# Designing a minibinder against ribonuclease 3

A leucine on the surface of ribonuclease 3 from Coxiellaceae marks the site where a helical, 94-residue minibinder is modelled to sit. All structures and effects on binding described here are computed, not measured.

Target sequence: MNKFDELMQNLKHQFNDVGLLQMALSHRSVGVNNNERLEFLGDSILGFVITLELYKRYPKAQEGELSQMRASVVNGNVLAQLSVNLGIDANLLVGASEHKRRAQLSILSDALEAVVGAIYLDAGLEKCRCCLLSWYSERIDDLSTLIPKKDAKSRLQEWSQARKLSLPIYEILTSGEAHAKIFTATCCIKGLFHRTEGIGTTRRQAEQTAAMRFLELVEKNE

Starting binder: SDDAEQDVADKQELIISFMRFMARSRKAGRVDDAALDRHMDDLTRDYPHLIDDELARHRDYYKDKAKAAGSLREALRHLDRLLEVFYEDLARRQ

Structure prediction before any mutation:
Amino acid sequence: MNKFDELMQNLKHQFNDVGLLQMALSHRSVGVNNNERLEFLGDSILGFVITLELYKRYPKAQEGELSQMRASVVNGNVLAQLSVNLGIDANLLVGASEHKRRAQLSILSDALEAVVGAIYLDAGLEKCRCCLLSWYSERIDDLSTLIPKKDAKSRLQEWSQARKLSLPIYEILTSGEAHAKIFTATCCIKGLFHRTEGIGTTRRQAEQTAAMRFLELVEKNE
Amino acid sequence: SDDAEQDVADKQELIISFMRFMARSRKAGRVDDAALDRHMDDLTRDYPHLIDDELARHRDYYKDKAKAAGSLREALRHLDRLLEVFYEDLARRQ
């Protein structure tokens, strides 16, 4: 029984060359035979496959919307979570100096990309596509909620007016570097005790998220 | 500066611990309410310096939404949103 049998089942790919998988799981701290070159390759493949899938699924989405969707599923948080869900984290090979702290998001995200590169070298692009779409299936399906059917701020305003309540109020806090600001919006309606927050890279994104979360609260209570 | 680096490392441990909880719940086919409460209590006890009032409000909101969810997928979606909040907070600290 190969020690990677469960991992290969989770990945939906049985490696022809298990050495590729072992290399993809090897953090740079183990030495010269590590995953950095595979990560470099896998980054491009993952980006291409996801970009192509978004392009095909959302033919009416503008470029800015497509970029936003891609960023929401191709980021360190999502890649690290995929690593954990697929069992990559349990199979990481790290050097002795890294054993003291195993909790690094970049190691997990890099390993996911390296595994994609390894699958490509082992079985080609179409296998990469099938694996990635399987791993991402729920996240890509959920992206339709980012395309405003009717924007959340407008929906919350309509909800409040239908009930003769005050209009929603948004308070914005900003933090971070000038070129990488983070916006936190707090949404409330006078007379209701709910307060919701949204975080985004723009004021509008933060406000839309806060409004959507407010709608989730008030719609559940009706 | 060393305190700031330790805070970043601690936040990463918090986030990855939560990712592992979610992965275990997915494998089990459900999010157990008592286990979720224990996990959130453990994170708060182990990393009190990382959970300010804003994060605590998000924790409580999404924990309650996940407990009220009608399906595993819906419960995990709410917990995913909380994970995004933790991740964005980590990005601000760097």
């Amino acid at each position: 029984m190969n020690k990677f049998d469960e991992l290969m089942q989770n990945l939906k790919h049985q490696f022809n060359d298990v050495g590729l998988l072992q290399m993809a799981l090897s953090h740079r701290s183990v030495g010269v035979n590590n995953n950095e070159r595979l990560e470099f390759l896998g980054d491009s493949i993952l980006g291409f496959v996801i970009t192509l899938e978004l392009y095909k699924r959302y033919p009416k989405a503008q470029e800015g919307e497509l970029s936003q969707m891609r960023a929401s599923v191709v980021n360190g948080n999502v890649l690290a979570q995929l690593s954990v869900n697929l069992g990559i984290d349990a199979n990481l090979l790290v050097g002795a100096s890294e054993h003291k702290r195993r909790a690094q998001l970049s190691i997990l995200s890099d390993a996911l990309e390296a595994v994609v590169g390894a699958i490509y070298l082992d079985a080609g692009l179409e296998k990469c596509r099938c694996c990635l779409l399987s791993w991402y299936s729920e996240r890509i399906d959920d992206l339709s909620t980012l395309i405003p059917k009717k924007d959340a701020k407008s929906r919350l305003q309509e909800w409040s007016q239908a009930r003769k309540l005050s209009l929603p109020i948004y308070e914005i806090l900003t933090s971070g570097e000038a070129h990488a600001k983070i916006f936190t919006a707090t949404c409330c309606i006078k007379g209701l005790f709910h307060r919701t927050e949204g975080i985004g890279t723009t004021r509008r994104q933060a406000e839309q998220t806060a409004a959507m979360r407010f709608l989730e609260l008030v719609e559940k209570n009706e | 500066s060393d305190d700031a680096e330790q805070d970043v490392a601690d936040k990463q441990e918090l986030i990855i611990s939560f990712m592992r909880f979610m992965a275990r719940s997915r494998k089990a086919g459900r999010v157990d309410d008592a286990a979720l409460d224990r996990h959130m209590d453990d994170l708060t006890r182990d990393y009190p310096h990382l959970i300010d009032d804003e994060l605590a409000r998000h924790r409580d909101y999404y924990k309650d939404k996940a407990k009220a969810a009608g399906s595993l997928r819906e419960a995990l979606r709410h917990l995913d949103r909380l994970l995004e909040v933790f991740y964005e907070d980590l990005a601000r600290r760097q």

That leucine is the target's L105. Around it and V84 runs a largely nonpolar strip, bordered by polar N77 and Q81 and acidic E6, D89, E138 and D142. The binder meets this surface with helices 1 and 4. Every substitution is in the binder, and each variant is made from and compared with the running best, initially the starting design.

1. Does A23L/E54S make the binder stick better? A23 in helix 1 rests against target V84, while E54 in helix 3 has no steady partner. No, predicted binding is far worse, and no reliable binding arrangement emerges. Leucine may be too bulky beside V84, although E54S could also contribute.

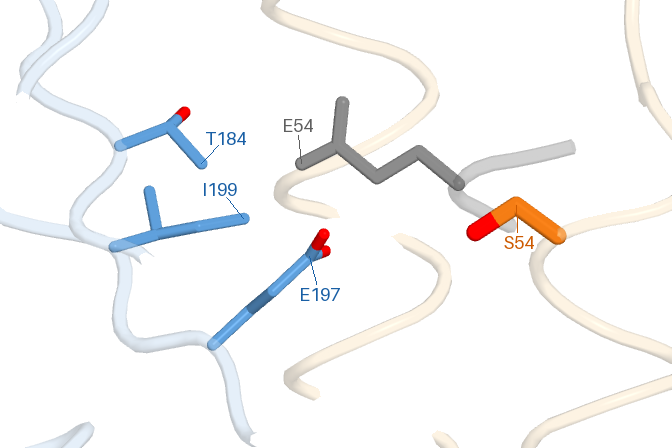
E54S near target T184, E197 and I199, overlaid on the earlier pose, with the old side chain gray, the new one orange and target residues blue. Dashes in these pictures mark polar contacts in a single prediction; the text follows the consensus of the predictions, so the two can differ.

2. What is the verdict on R77L/R81K? In helix 4, R77 forms a salt bridge with target D142, and R81 grazes target R213. Unfavourable, with much weaker predicted binding. The binder finds no clear placement, plausibly because leucine cannot pair with D142, though the two substitutions are not separated.

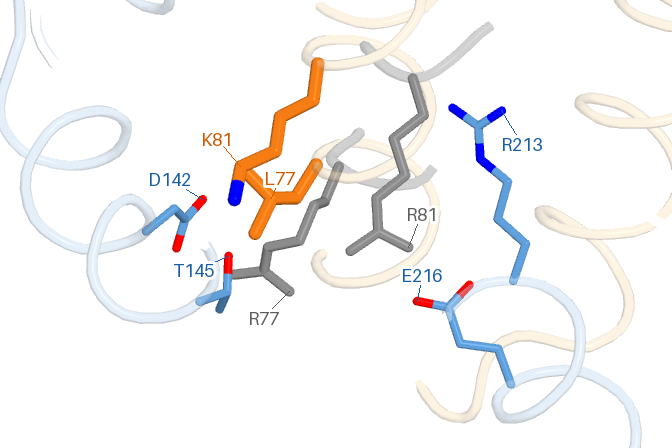
R77L and R81K overlaid on the earlier pose, with target D142, T145, R213 and E216.

3. Is binding worse or better with E13D/R26A? In helix 1, E13 brushes target A103 and R26 pairs with target E138. Worse, by prediction. D13 skims target R101, A26 has no lasting contact, and binder M19 and Y87 lose their packing against target N77 and G76, respectively. The missing salt bridge is the likelier cause.

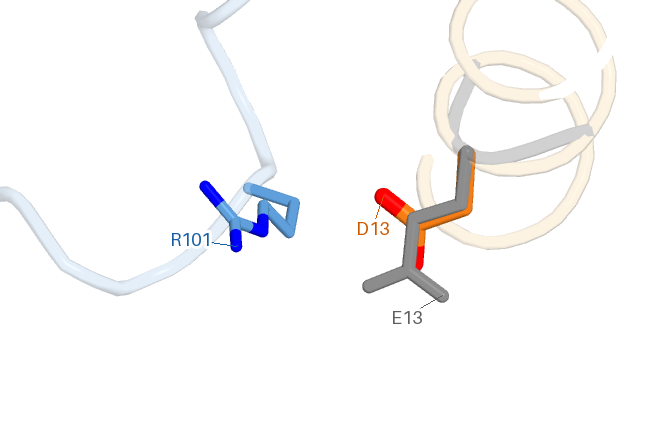
E13D beside target R101, with the old binder laid onto the new pose.

4. Does M19H/R92W strengthen binding? M19 in helix 1 lies across target N77, A80, Q81, V84 and L105, and R92 in helix 4 meets target I182. No, predicted binding is much weaker. H19 hydrogen-bonds to N77 and still touches Q81 but leaves the nonpolar residues, while W92 moves to target A180. Binder H58 gains target T184, but K27 loses target E6 and L83 loses Q81. Histidine probably covers the strip less well than flexible, nonpolar methionine, though R92W may share the blame.

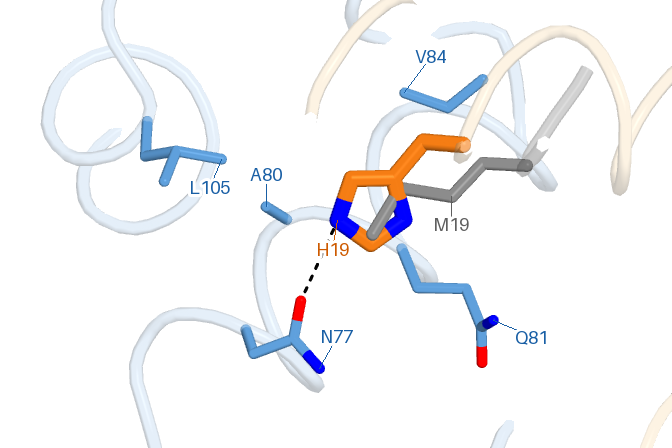
M19H among target N77, A80, Q81, V84 and L105.

5. What is the verdict on A9E/M22Q/E74A? M22 in helix 1 only grazes target Q81, and neither A9 in helix 1 nor E74 in helix 4 has a steady partner. Neutral: predicted binding is about the same, so the starting design stays. E9 forms a salt bridge with target K100, Q22 still grazes Q81, and binder R20 gains contact with target V84. The added charge pair may be too exposed to water to count for much.

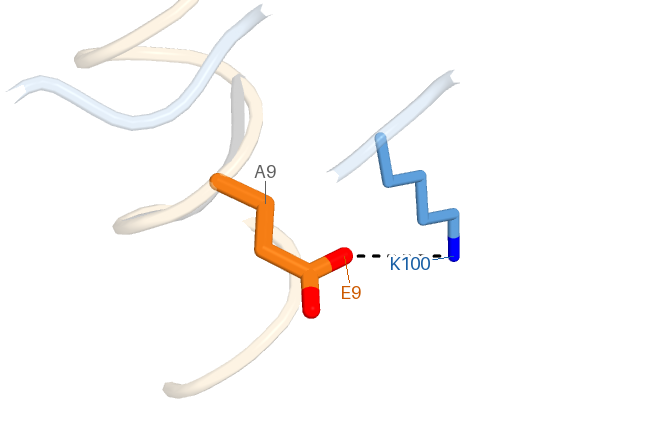
A9E beside target K100, with the old binder laid onto the new pose.

6. Is binding worse or better with D10E/M22Y/A68W? M22 lightly touches target Q81, while D10 in helix 1 and A68 in helix 3 make no lasting contact. Far worse, in the prediction, with no dependable pose. The old contacts do not explain this, although the large rings might crowd the interface or disturb the binder's fold.

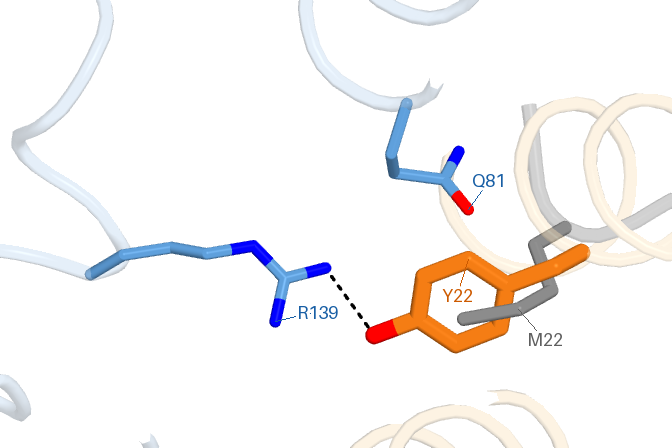
M22Y with target Q81 and R139.

7. Does K11M/R26K make the binder stick better? Both sit in helix 1, where K11 has no steady partner and R26 pairs with target E138. Yes, predicted binding improves, and this becomes the running best. K26 keeps the salt bridge, M11 makes no lasting contact, and the binder shifts. Its Y87 gains a hydrogen bond to the backbone of target N77 but leaves G76 and L105, and its M19 leaves N77. The new seating may explain the gain, but neither substitution can be credited alone.

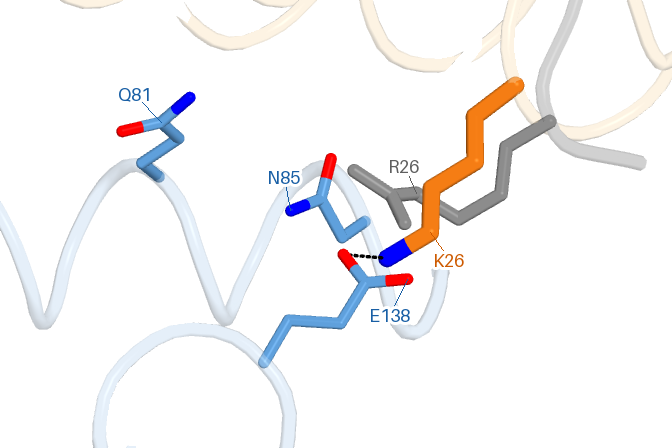
R26K with target Q81, N85 and E138.

8. What is the verdict on R20I/Y87E? R20 in helix 1 forms a salt bridge with target D89, and Y87 in helix 4 lies against target N77, bonding to its backbone. Unfavourable: predicted binding falls sharply, leaving no credible pose. Isoleucine cannot pair with D89, and glutamate puts a charge where a ring was, so either could be responsible.

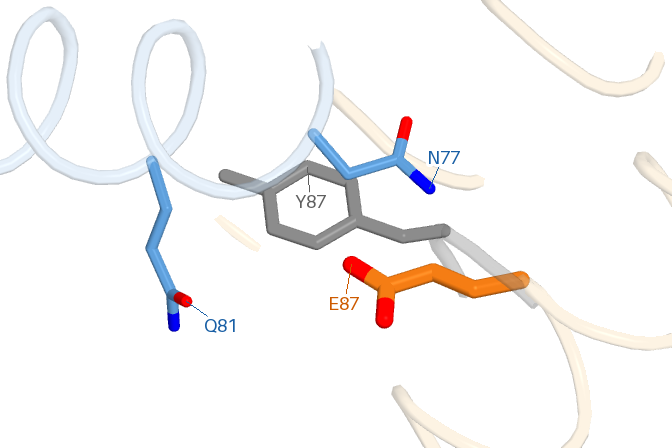
Y87E with target N77 and Q81.

9. Is binding worse or better with K26R/D80N/Y87H? K26 pairs with target E138, D80 in helix 4 hydrogen-bonds to target Q81, and Y87 holds target N77. Better, by prediction, and all three substitutions carry forward. The restored R26 and new N80 keep their partners, while H87 hydrogen-bonds to N77 and touches both it and target L105. Binder D10 loses a salt bridge with target R102, and M19 leaves L105. A smaller polar ring, or a neutral amide near an acidic surface, may fit better, but their contributions are not separated.

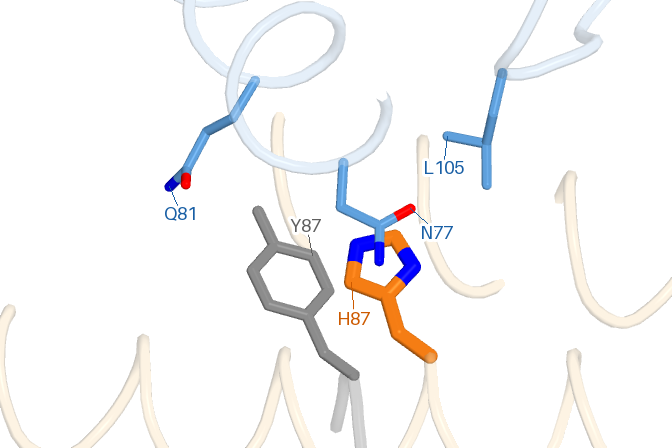
Y87H with target N77, Q81 and L105.

10. Does I16D/N80L/L83Q strengthen binding? I16 in helix 1 nestles among target A103, Q104, L105 and L108, while in helix 4 N80 bonds to target Q81 and L83 leans on it. No, predicted binding is far worse, with no settled placement. Burying aspartate among leucines is probably costly, and leucine at 80 cannot make the side-chain hydrogen bond.

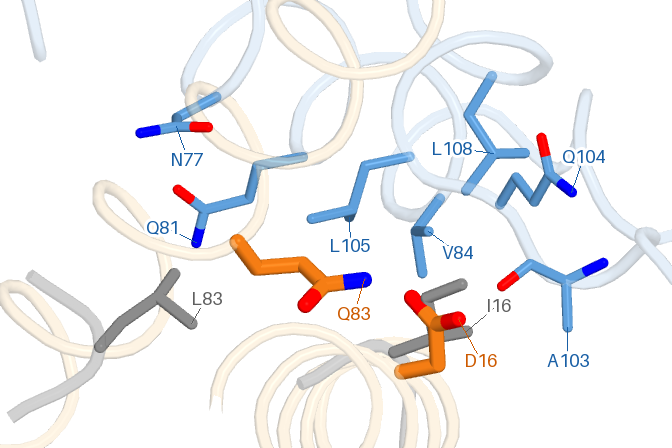
I16D and L83Q overlaid on the earlier pose, with target residues including Q81, A103, L105 and L108.

11. What is the verdict on E54Q/H87R/L90Q? E54 has no steady partner, H87 engages target N77 and L105, and L90 in helix 4 just reaches L105. Unfavourable, with much weaker predicted binding and no reliable pose. Long, charged arginine may suit the space beside L105 poorly, though the other substitutions could matter too.

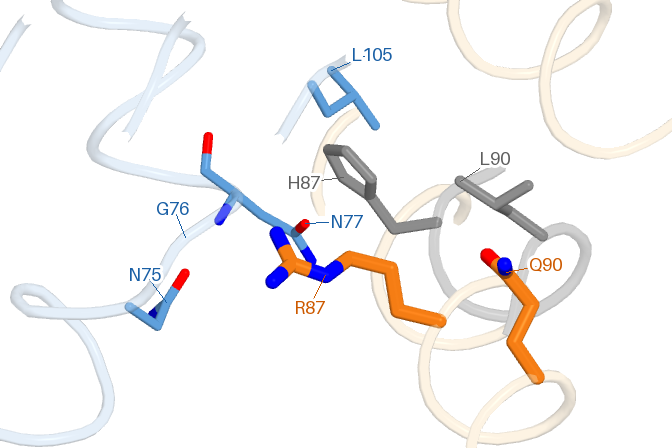
H87R and L90Q overlaid on the earlier pose, with target N75, G76, N77 and L105.

12. Is binding worse or better with R20N/E88A? R20 lies against target V84 and pairs with D89, whereas E88 in helix 4 makes no lasting contact. Far worse, as modelled. N20 still touches V84 and hydrogen-bonds to D89, and A88 gains no partner. This suggests that a neutral hydrogen bond cannot replace the salt bridge, although E88A is not tested alone.

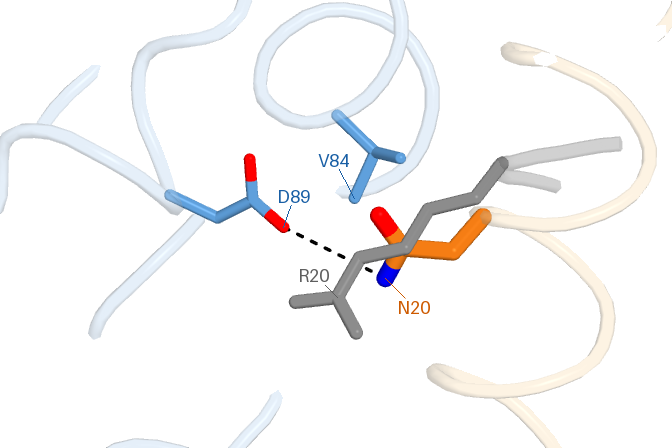
R20N with target V84 and D89.

13. Does E54D/Y61L/H87F make the binder stick better? E54 and Y61 in helix 3 lack steady partners, while H87 bonds to target N77 and touches L105. No, predicted binding stays roughly where it was, and the running best is kept. The binder shifts, L61 reaches target L217, and F87 lies against N77 and L105 without a hydrogen bond. The ring may matter more than that bond, unless the L61 contact offsets a loss.

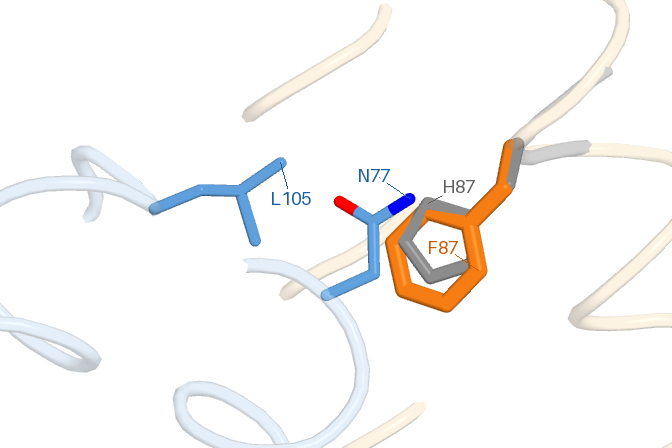
H87F with target N77 and L105, with the old binder laid onto the new pose.

14. What is the verdict on Q12K/R20V? Q12 in helix 1 touches target L105 and hydrogen-bonds to its backbone, and R20 spans target V84 and D89. Unfavourable: predicted binding drops steeply, and the binder's position becomes uncertain. Losing the D89 salt bridge is again a likely cause, and lysine may also fit poorly against L105.

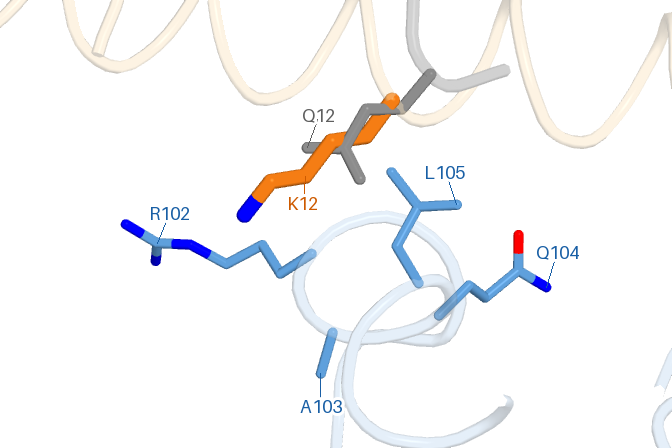
Q12K with target R102, A103, Q104 and L105.

15. Is binding worse or better with R20W/H87L? R20 contacts target V84 and D89, and H87 contacts target N77 and L105. Much worse, by prediction, with no convincing pose. Added nonpolar surface apparently does not make up for removing the charge at 20 and the ring at 87 together.

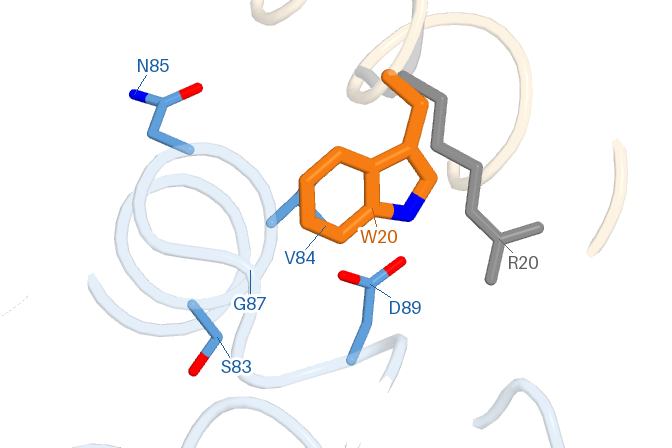
R20W overlaid on the earlier pose, with target S83, V84, N85, G87 and D89.

16. Does R57V/R77K strengthen binding? R57 in helix 3 has no steady partner, and R77 pairs with target D142. No, predicted binding is about the same, and the variant is not carried forward. The binder shifts, V57 meets target I182, and K77 keeps the salt bridge. Set beside the variant containing R77L, this suggests that positive charge is what matters at 77.

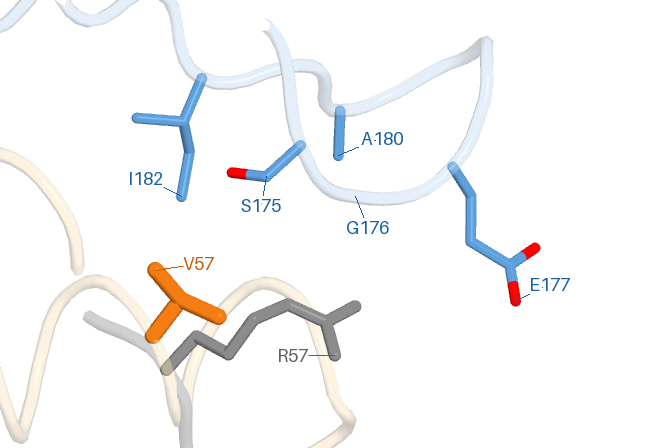
R57V with target S175, G176, E177, A180 and I182.

The best design overall in these predictions is variant 9, which differs from the start by K11M/D80N/Y87H.

Final binder: SDDAEQDVADMQELIISFMRFMARSRKAGRVDDAALDRHMDDLTRDYPHLIDDELARHRDYYKDKAKAAGSLREALRHLNRLLEVFHEDLARRQ

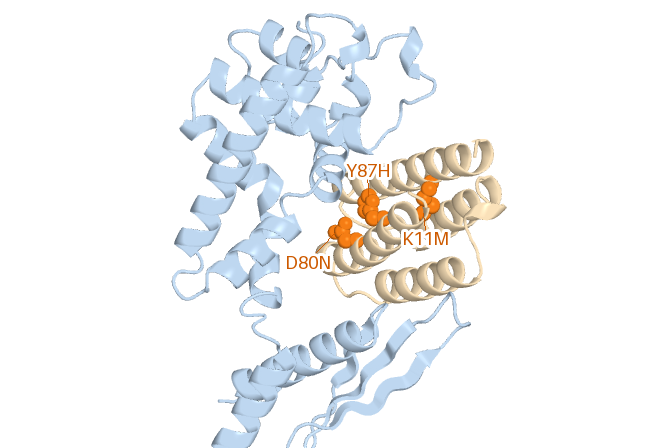
The final complex, with the target pale blue, the binder pale orange and side chains that differ from the start as orange spheres.

The predictions favour a nonpolar centre: binder I15 and I16 against target L105, M19 across A80, Q81 and V84, and a small A23 beside V84. Around it, binder Q12 hydrogen-bonds to the backbone of L105, N80 bonds to Q81, and L83 rests against Q81. Position 87 appears to prefer a ring beside target N77: the histidine and phenylalanine variants fare similarly.

At the rim, the predictions favour positive side chains facing the target's acids: R20 for D89, arginine or lysine at 26 for E138, K27 for E6, and R73 with arginine or lysine at 77 for D142. Every variant replacing R20 is predicted to bind far worse. The predictions argue against removing the charges at 20, 26 and 77, making 16 or 19 polar, or adding bulk at 22 or 23, while new peripheral contacts bring no clear gain. Because every variant combines substitutions, each of these preferences remains an inference.